The target is a DUF5640 domain-containing protein from Lentilactobacillus hilgardii, possibly a single domain of it. The binding site spans strands and adjoining loops, mixing aromatic and aliphatic side chains with polar and acidic ones.

Target sequence: MTLLKPGIITTAVFSFALFSGSTVLAKDTALKPIPSTLRGTWKGSYTTTDAGYSFTLTVSKYRLTQNGINFNMQSDRNSKSSTGFIMSNKPNKKGYWKFTLTVSHDKMYLKRTKKNGKTALIRYSYDTHQKPVVQYLYK

The starting design is an 82-residue minibinder that meets this site with two helices.

Starting sequence: LDGLSPEQREEVLDPIRTIVRREFSAFEKFFQESLKLIERARQAAKRLGASQEVFDLIDEVQRQLLLRYLKFQKFFFRVMRQ

The two are predicted to dock like this:
């Protein structure tokens, strides 16, 4: 089973059933809810093309949904869920809440803010490059 | 891109954005369909009483494809913000 290298498998077209893993791992009810100020459905606006791809992030009490992919909050960073995340216990000094995906250990930072007079969710996400991706999402 | 006017930069970037948008859209469609196939495989394995090794393989396939999707999604957003 573990003899296959991840890089070799990536040339094959495969897909995932995200909900199966989530239901197995969601039995711990001692989770801290995501702050209500972050909750809602937030959409990204792209001004460089009129036909741009839309990014949608739905934030609820214990779930993040990114373009239809559900991630469920976990109480333990060692969770085996591929569709899990953990949230920081409190915001950092700049008011950002940190979210870490269990599958990739990617970090995402969320803060409610105002941009050009509109309520927005500022999202920082990190990848293999040193510079974070920064988005403003709107209801 | 350095040394180009804003208008010249857009002339170079628009075809690049078109390529990346097209490729990511196609990958996202494949990814969503593959999620359905993974669930079908999981349900079949459950129905047939498959060993834990089979479920572990299904989970690893899911993990690897999700990692690729998330990485491509971040690259897509980085390109679109250029």
């Amino acid at each position: 089973m573990t003899l296959l290298k991840p890089g070799i498998i990536t040339t094959a077209v495969f897909s995932f059933a995200l909900f199966s893993g989530s239901t197995v791992l969601a039995k711990d009810t001692a989770l801290k809810p995501i702050p209500s100020t972050l909750r809602g459905t937030w959409k990204g606006s792209y001004t460089t093309t009129d036909a741009g791809y839309s990014f949608t992030l739905t934030v609820s009490k214990y779930r993040l949904t990114q373009n239809g992919i559900n991630f469920n909050m976990q109480s333990d960073r060692n969770s085996k869920s591929s569709t899990g995340f953990i949230m920081s216990n409190k915001p950092n000094k700049k008011g950002y809440w940190k979210f870490t995906l269990t599958v990739s250990h990617d970090k995402m930072y969320l803060k409610r803010t105002k941009k050009n007079g509109k309520t927005a969710l500022i999202r920082y996400s990190y990848d293999t490059h040193q510079k974070p991706v920064v988005q403003y999402l709107y209801k | 891109l350095d040394g180009l006017s804003p208008e010249q930069r857009e002339e170079v970037l628009d075809p690049i954005r078109t390529i990346v948008r097209r490729e990511f859209s196609a990958f996202e469609k494949f990814f969503q369909e593959s999620l359905k196939l993974i669930e079908r495989a999981r349900q079949a394995a459950k129905r047939l009483g498959a060993s834990q090794e089979v479920f572990d393989l299904i989970d690893e396939v899911q993990r690897q494809l999700l990692l690729r999707y998330l990485k491509f999604q971040k690259f897509f957003f980085r390109v679109m913000r250029q």

All structures here are computed rather than measured, so every effect on binding is a prediction.

## Round 1: R78Y

Binder Arg78, on helix 2, forms a salt bridge with target Asp127. How does R78Y compare with the start?

Prediction: It ranks far better and becomes the running best. Tyr78 lies against target Asp127, Thr128 and His129, and the binder shifts, giving helix 1 new contacts with target Tyr46 and Tyr53. A broad ring may suit this loop better than a single charge pair.

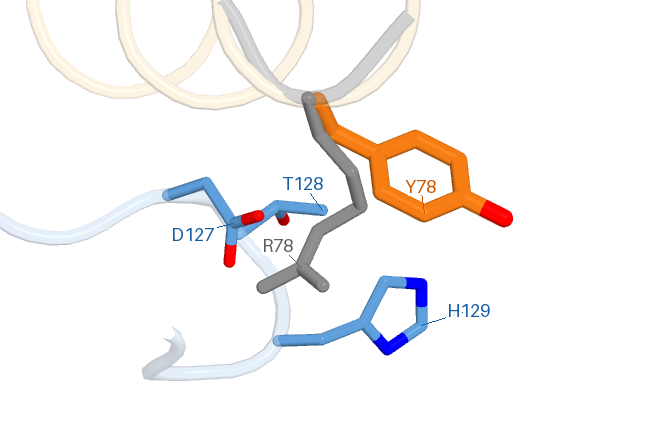
R78Y beside target Asp127, Thr128 and His129, with the old side chain gray, the new one orange and target residues blue. Each close-up shows one of several predicted models, with close polar atoms joined by dashes; the text follows the consensus of the predictions, so the two can differ.

## Round 2: F77N

Next door, binder Phe77 touches target Tyr46, Val133 and Gln135. What does F77N do?

Prediction: Computed binding goes down, so Phe77 stays. Of those partners, Asn77 reaches only Val133. A small polar amide probably cannot cover these strand residues as the ring does.

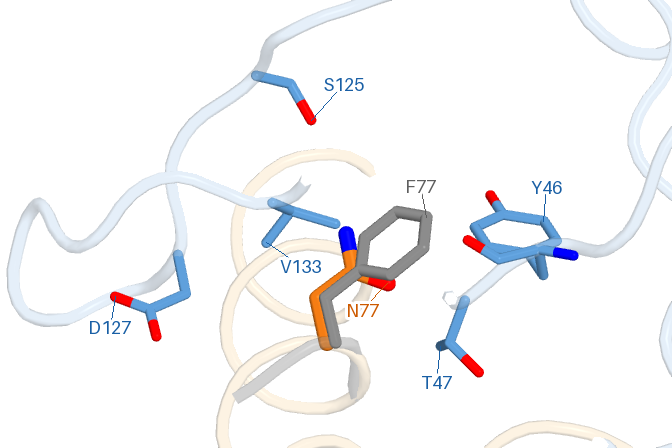
F77N with target Tyr46, Thr47 and Val133.

## Round 3: L67F

Binder Leu67, on helix 2, rests on target loop residues Val103 and Ser104. How does L67F fare?

Prediction: It ranks worse and is dropped. Phe67 keeps target Ser104 but loses Val103. The bulky, rigid ring may fit awkwardly against this loop.

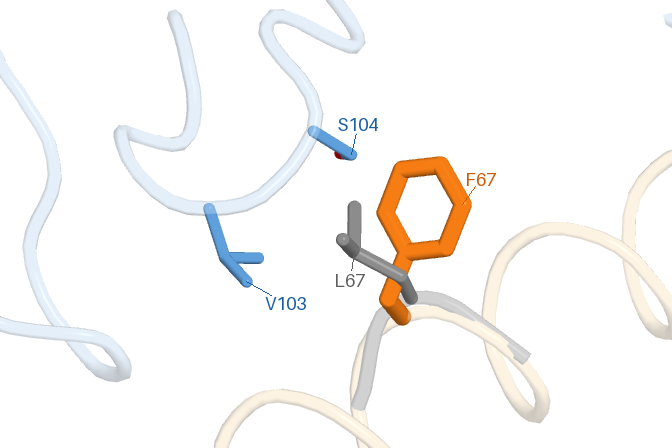
L67F with target Val103 and Ser104.

## Round 4: Q73N

On helix 2, binder Gln73 touches target Tyr46 and hydrogen-bonds to target Gln66. What follows from shortening it with Q73N?

Prediction: The edit is predicted to be harmless, but is not kept. Asn73 still meets target Tyr46 while losing the bond to Gln66, which suggests that this bond contributes little.

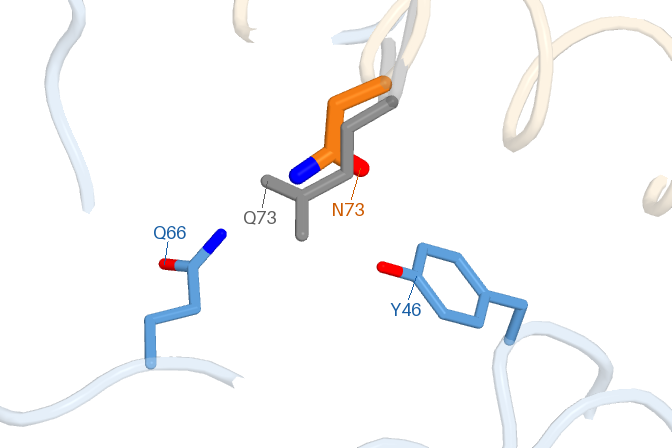
Q73N with target Tyr46 and Gln66.

## Round 5: M80Y

Near the end of helix 2, binder Met80 contacts target Thr47. What is the effect of M80Y?

Prediction: Computed binding is about level, and Met80 remains. Tyr80 touches target Asp50 as well as Thr47, but the added loop contact seems to be worth little.

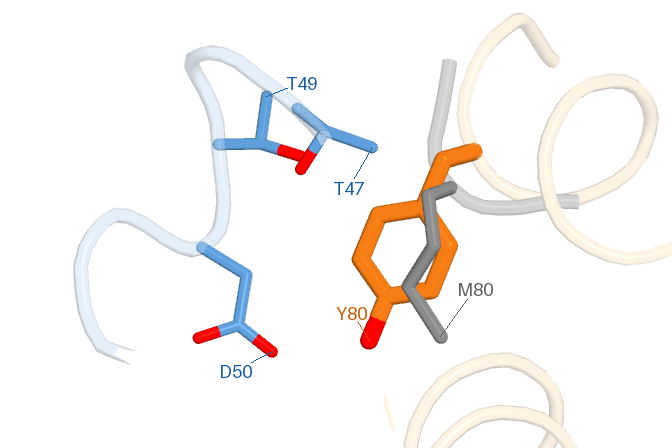
M80Y with target Thr47, Thr49 and Asp50.

## Round 6: K74N

Binder Lys74, on helix 2, lies against target Asp106, Asp127 and Thr128, with a salt bridge to Asp106 and a backbone-to-backbone hydrogen bond to Thr128. Where does K74N rank?

Prediction: It ranks far worse and is discarded. Asn74 hydrogen-bonds to target Ser125 and Asp127, but the binder shifts and helix 1 loses contacts with target Tyr46 and Tyr53. The likely cause is removing a long, positive side chain from between two aspartates.

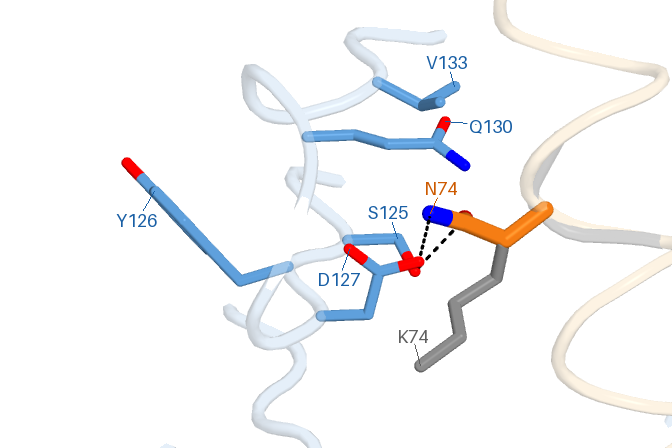
K74N with target Ser125, Tyr126 and Asp127.

## Round 7: L70Y

Binder Leu70, on helix 2, meets target strand residue Leu101. What happens with L70Y?

Prediction: The predicted effect is strongly negative, so Leu70 stays. Tyr70 touches target Phe71 as well as Leu101, while binder Leu66 loses target Phe71 and Thr83. The larger, hydroxyl-bearing ring probably crowds a hydrophobic spot suited to leucine.

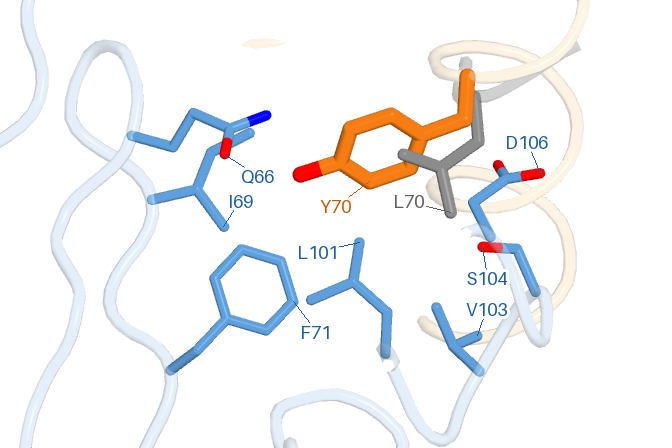
L70Y with target Gln66, Ile69, Phe71 and Leu101.

## Round 8: K74Y

Binder Lys74 still pairs with target Asp106 and contacts Asp127 and Thr128. How does the aromatic replacement K74Y do?

Prediction: Computed binding goes down sharply, and lysine is retained. Tyr74 touches target Asp127, Gln130 and Val133 and hydrogen-bonds to the Lys131 backbone, with the binder again displaced. Both neutral replacements lose the links to target Asp106 and Thr128, suggesting that lysine's charge and reach hold this region in place.

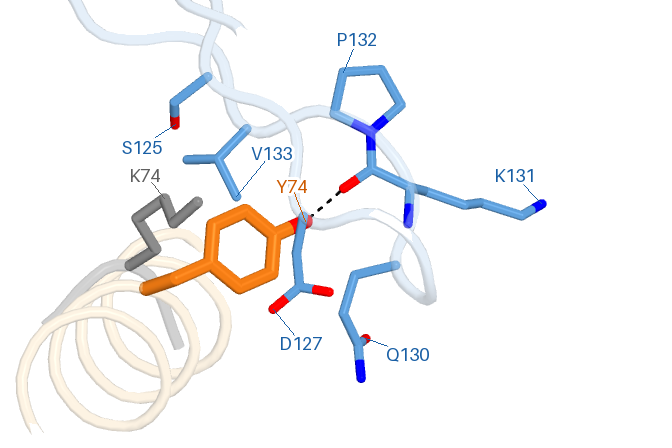
K74Y with target Asp127, Gln130, Lys131 and Val133.

## Round 9: F31V

On helix 1, binder Phe31 leans on target Ile69. What comes of F31V?

Prediction: It is predicted to boost binding and becomes the running best. Val31 only grazes target Ile69, while binder Glu28 gains contact with target Asn67. The smaller side chain may let helix 1 settle, though the contacts do not clearly explain the gain.

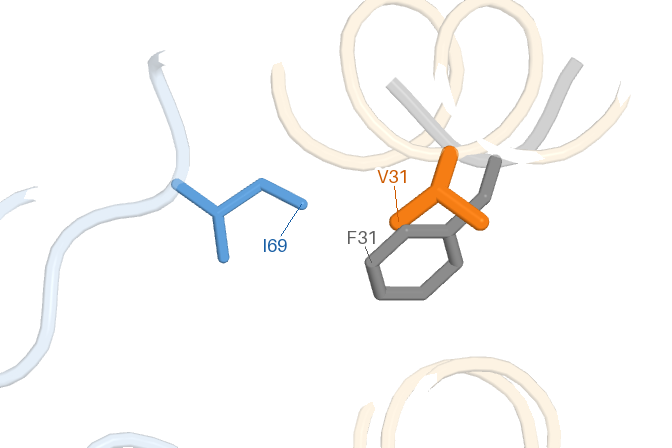
F31V with target Ile69.

## Round 10: E28Q

Binder Glu28, on helix 1, hydrogen-bonds to target Tyr53 and Asn67. What does removing its charge with E28Q do?

Prediction: The ranking is about the same, so Glu28 stays. Gln28 keeps the bond to target Tyr53 and touches Asn67 without bonding. The charge appears dispensable.

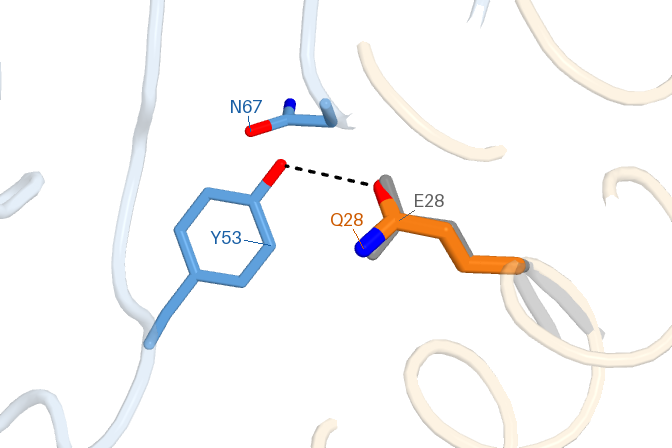
E28Q with target Tyr53 and Asn67.

## Round 11: F75L

Binder Phe75, on helix 2, just brushes target Thr128. How does F75L compare?

Prediction: The predicted effect is neutral, and the edit is set aside. Leu75 makes similarly faint contact, so this position probably lies at the margin of the interface.

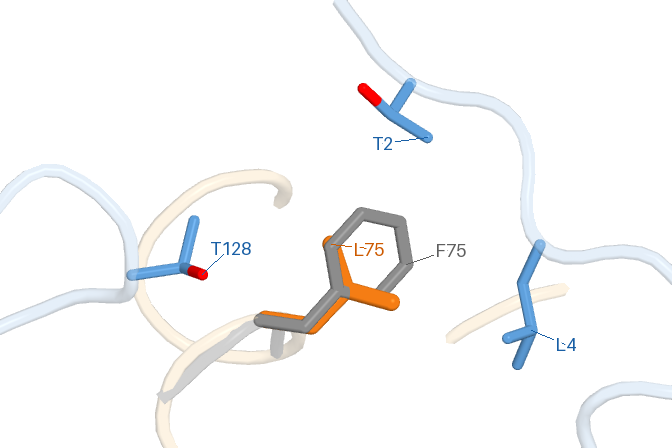
F75L with target Thr2, Leu4 and Thr128.

## Round 12: L67V

Binder Leu67 still sits against target Val103 and Ser104. What about the smaller side chain of L67V?

Prediction: Computed binding is essentially unchanged, and Leu67 remains. Val67 makes only glancing contact with target Val103. Since giving up these contacts is tolerated, the phenylalanine penalty more likely comes from bulk.

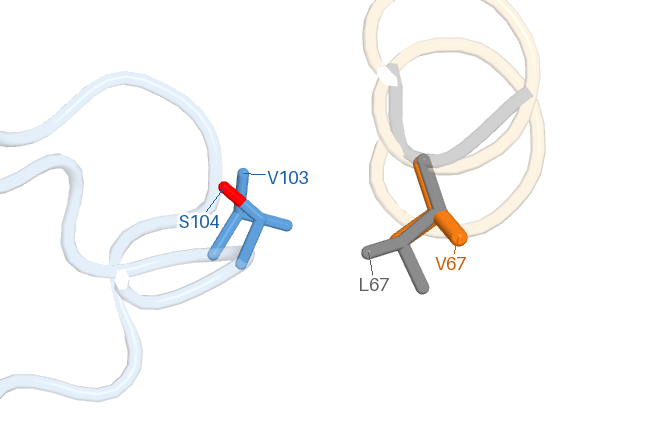
L67V with target Val103 and Ser104.

## Round 13: R21I

Binder Arg21, on helix 1, touches target Ala51. Where does R21I rank?

Prediction: It ranks better and is carried forward as the running best. Ile21 nestles against target Tyr46, Ala51, Gly52 and Tyr53, and binder Asp14 gains hydrogen bonds to target Thr49. A compact hydrophobic side chain probably suits this tyrosine-lined patch better than a flexible, charged one.

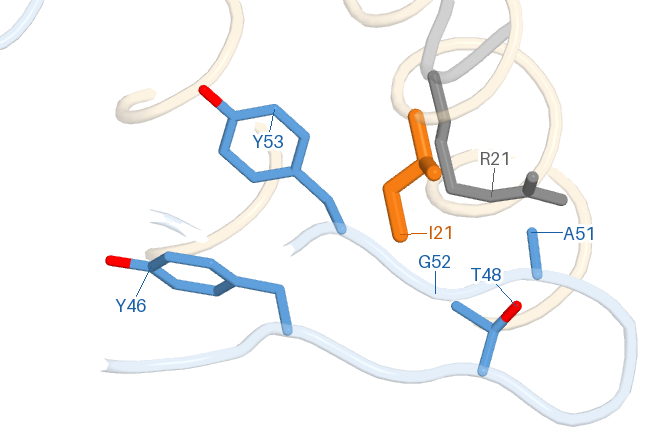
R21I with target Tyr46, Ala51, Gly52 and Tyr53.

## Round 14: Q32L

On helix 1, binder Gln32 hydrogen-bonds to the backbone of target Asn67 and touches Ile69. What is expected of Q32L?

Prediction: It ranks about level and is not adopted. Leu32 lies against target Gly68 and Ile69, and this nonpolar contact may offset the lost bond.

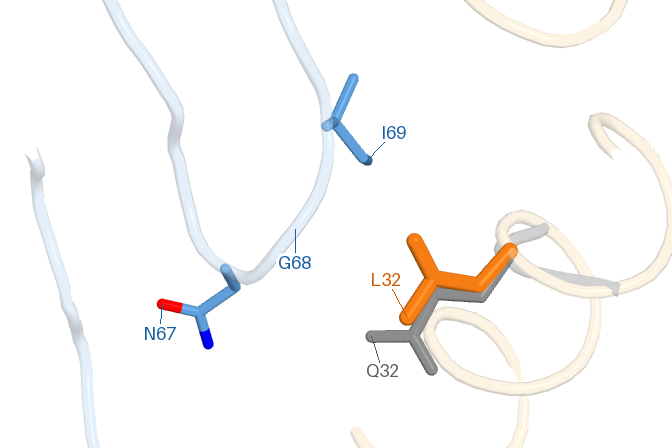
Q32L with target Asn67, Gly68 and Ile69.

## Round 15: R22W

Binder Arg22, on helix 1, hydrogen-bonds to the backbone of target Asp50. How does R22W fare?

Prediction: Computed binding holds steady, and Arg22 is kept. Trp22 rests on target Ala51, while binder Ile21 loses target Tyr46 and Gly52. The gains and losses may cancel.

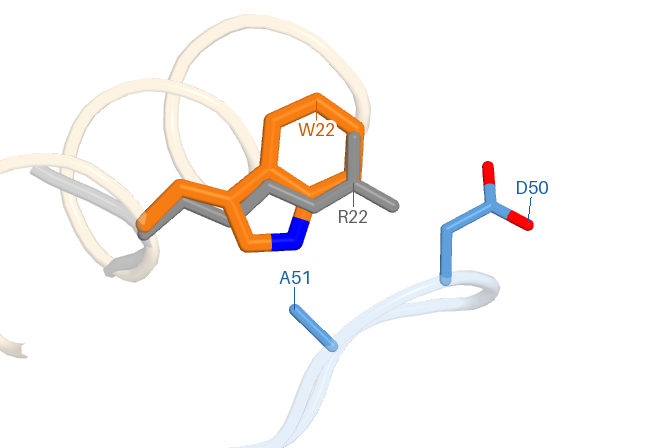
R22W with target Asp50 and Ala51.

## Round 16: R63K

In the running best, binder Arg63 on helix 2 only skims target Ser82 and Val103. What does R63K do?

Prediction: The swap is predicted to be harmless, leaving the running best as it is. Lys63 keeps the charge and the same faint contacts, which probably explains the tie.

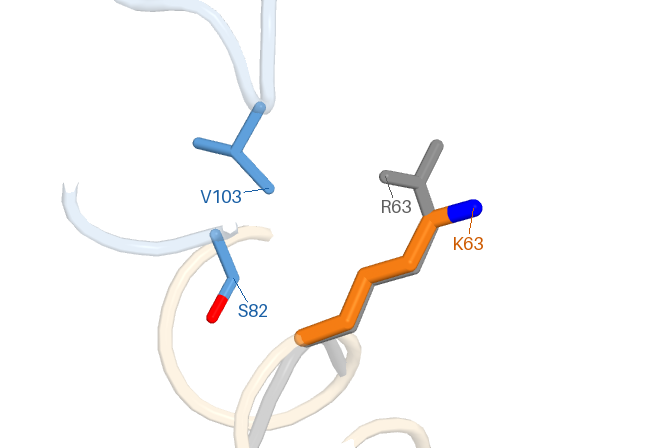
R63K with target Ser82 and Val103.

## What this target wants

The best design overall is R21I+F31V+R78Y. It ranks far better than the start, and its interface is predicted with confidence.

Final sequence: LDGLSPEQREEVLDPIRTIVIREFSAFEKFVQESLKLIERARQAAKRLGASQEVFDLIDEVQRQLLLRYLKFQKFFFYVMRQ

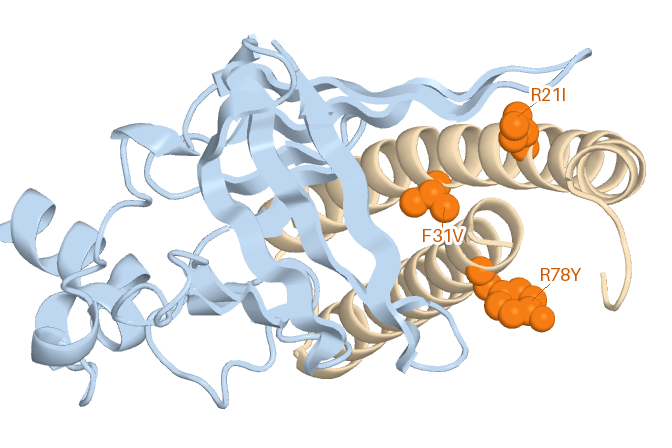
The final complex, with the target pale blue, the binder pale orange and the side chains changed by R21I+F31V+R78Y as orange spheres.

On binder helix 2, the predictions favor lysine at position 74, between target Asp106 and Asp127, and tyrosine at 78, against the target's Asp127 to His129 stretch. They also favor leucine at 70, on target Leu101, and phenylalanine at 77, across target Tyr46, Val133 and Gln135.

On helix 1, they favor compact hydrophobic side chains: isoleucine at 21, against target Tyr46 and Tyr53, and valine rather than phenylalanine at 31. Binder positions 22, 28, 32, 63, 73, 75 and 80 each tolerate the one alternative tried, and 67 accepts valine.

The predictions argue against replacing binder Lys74 with a neutral residue, putting a small polar side chain at 77, or placing aromatic rings at 67 or 70.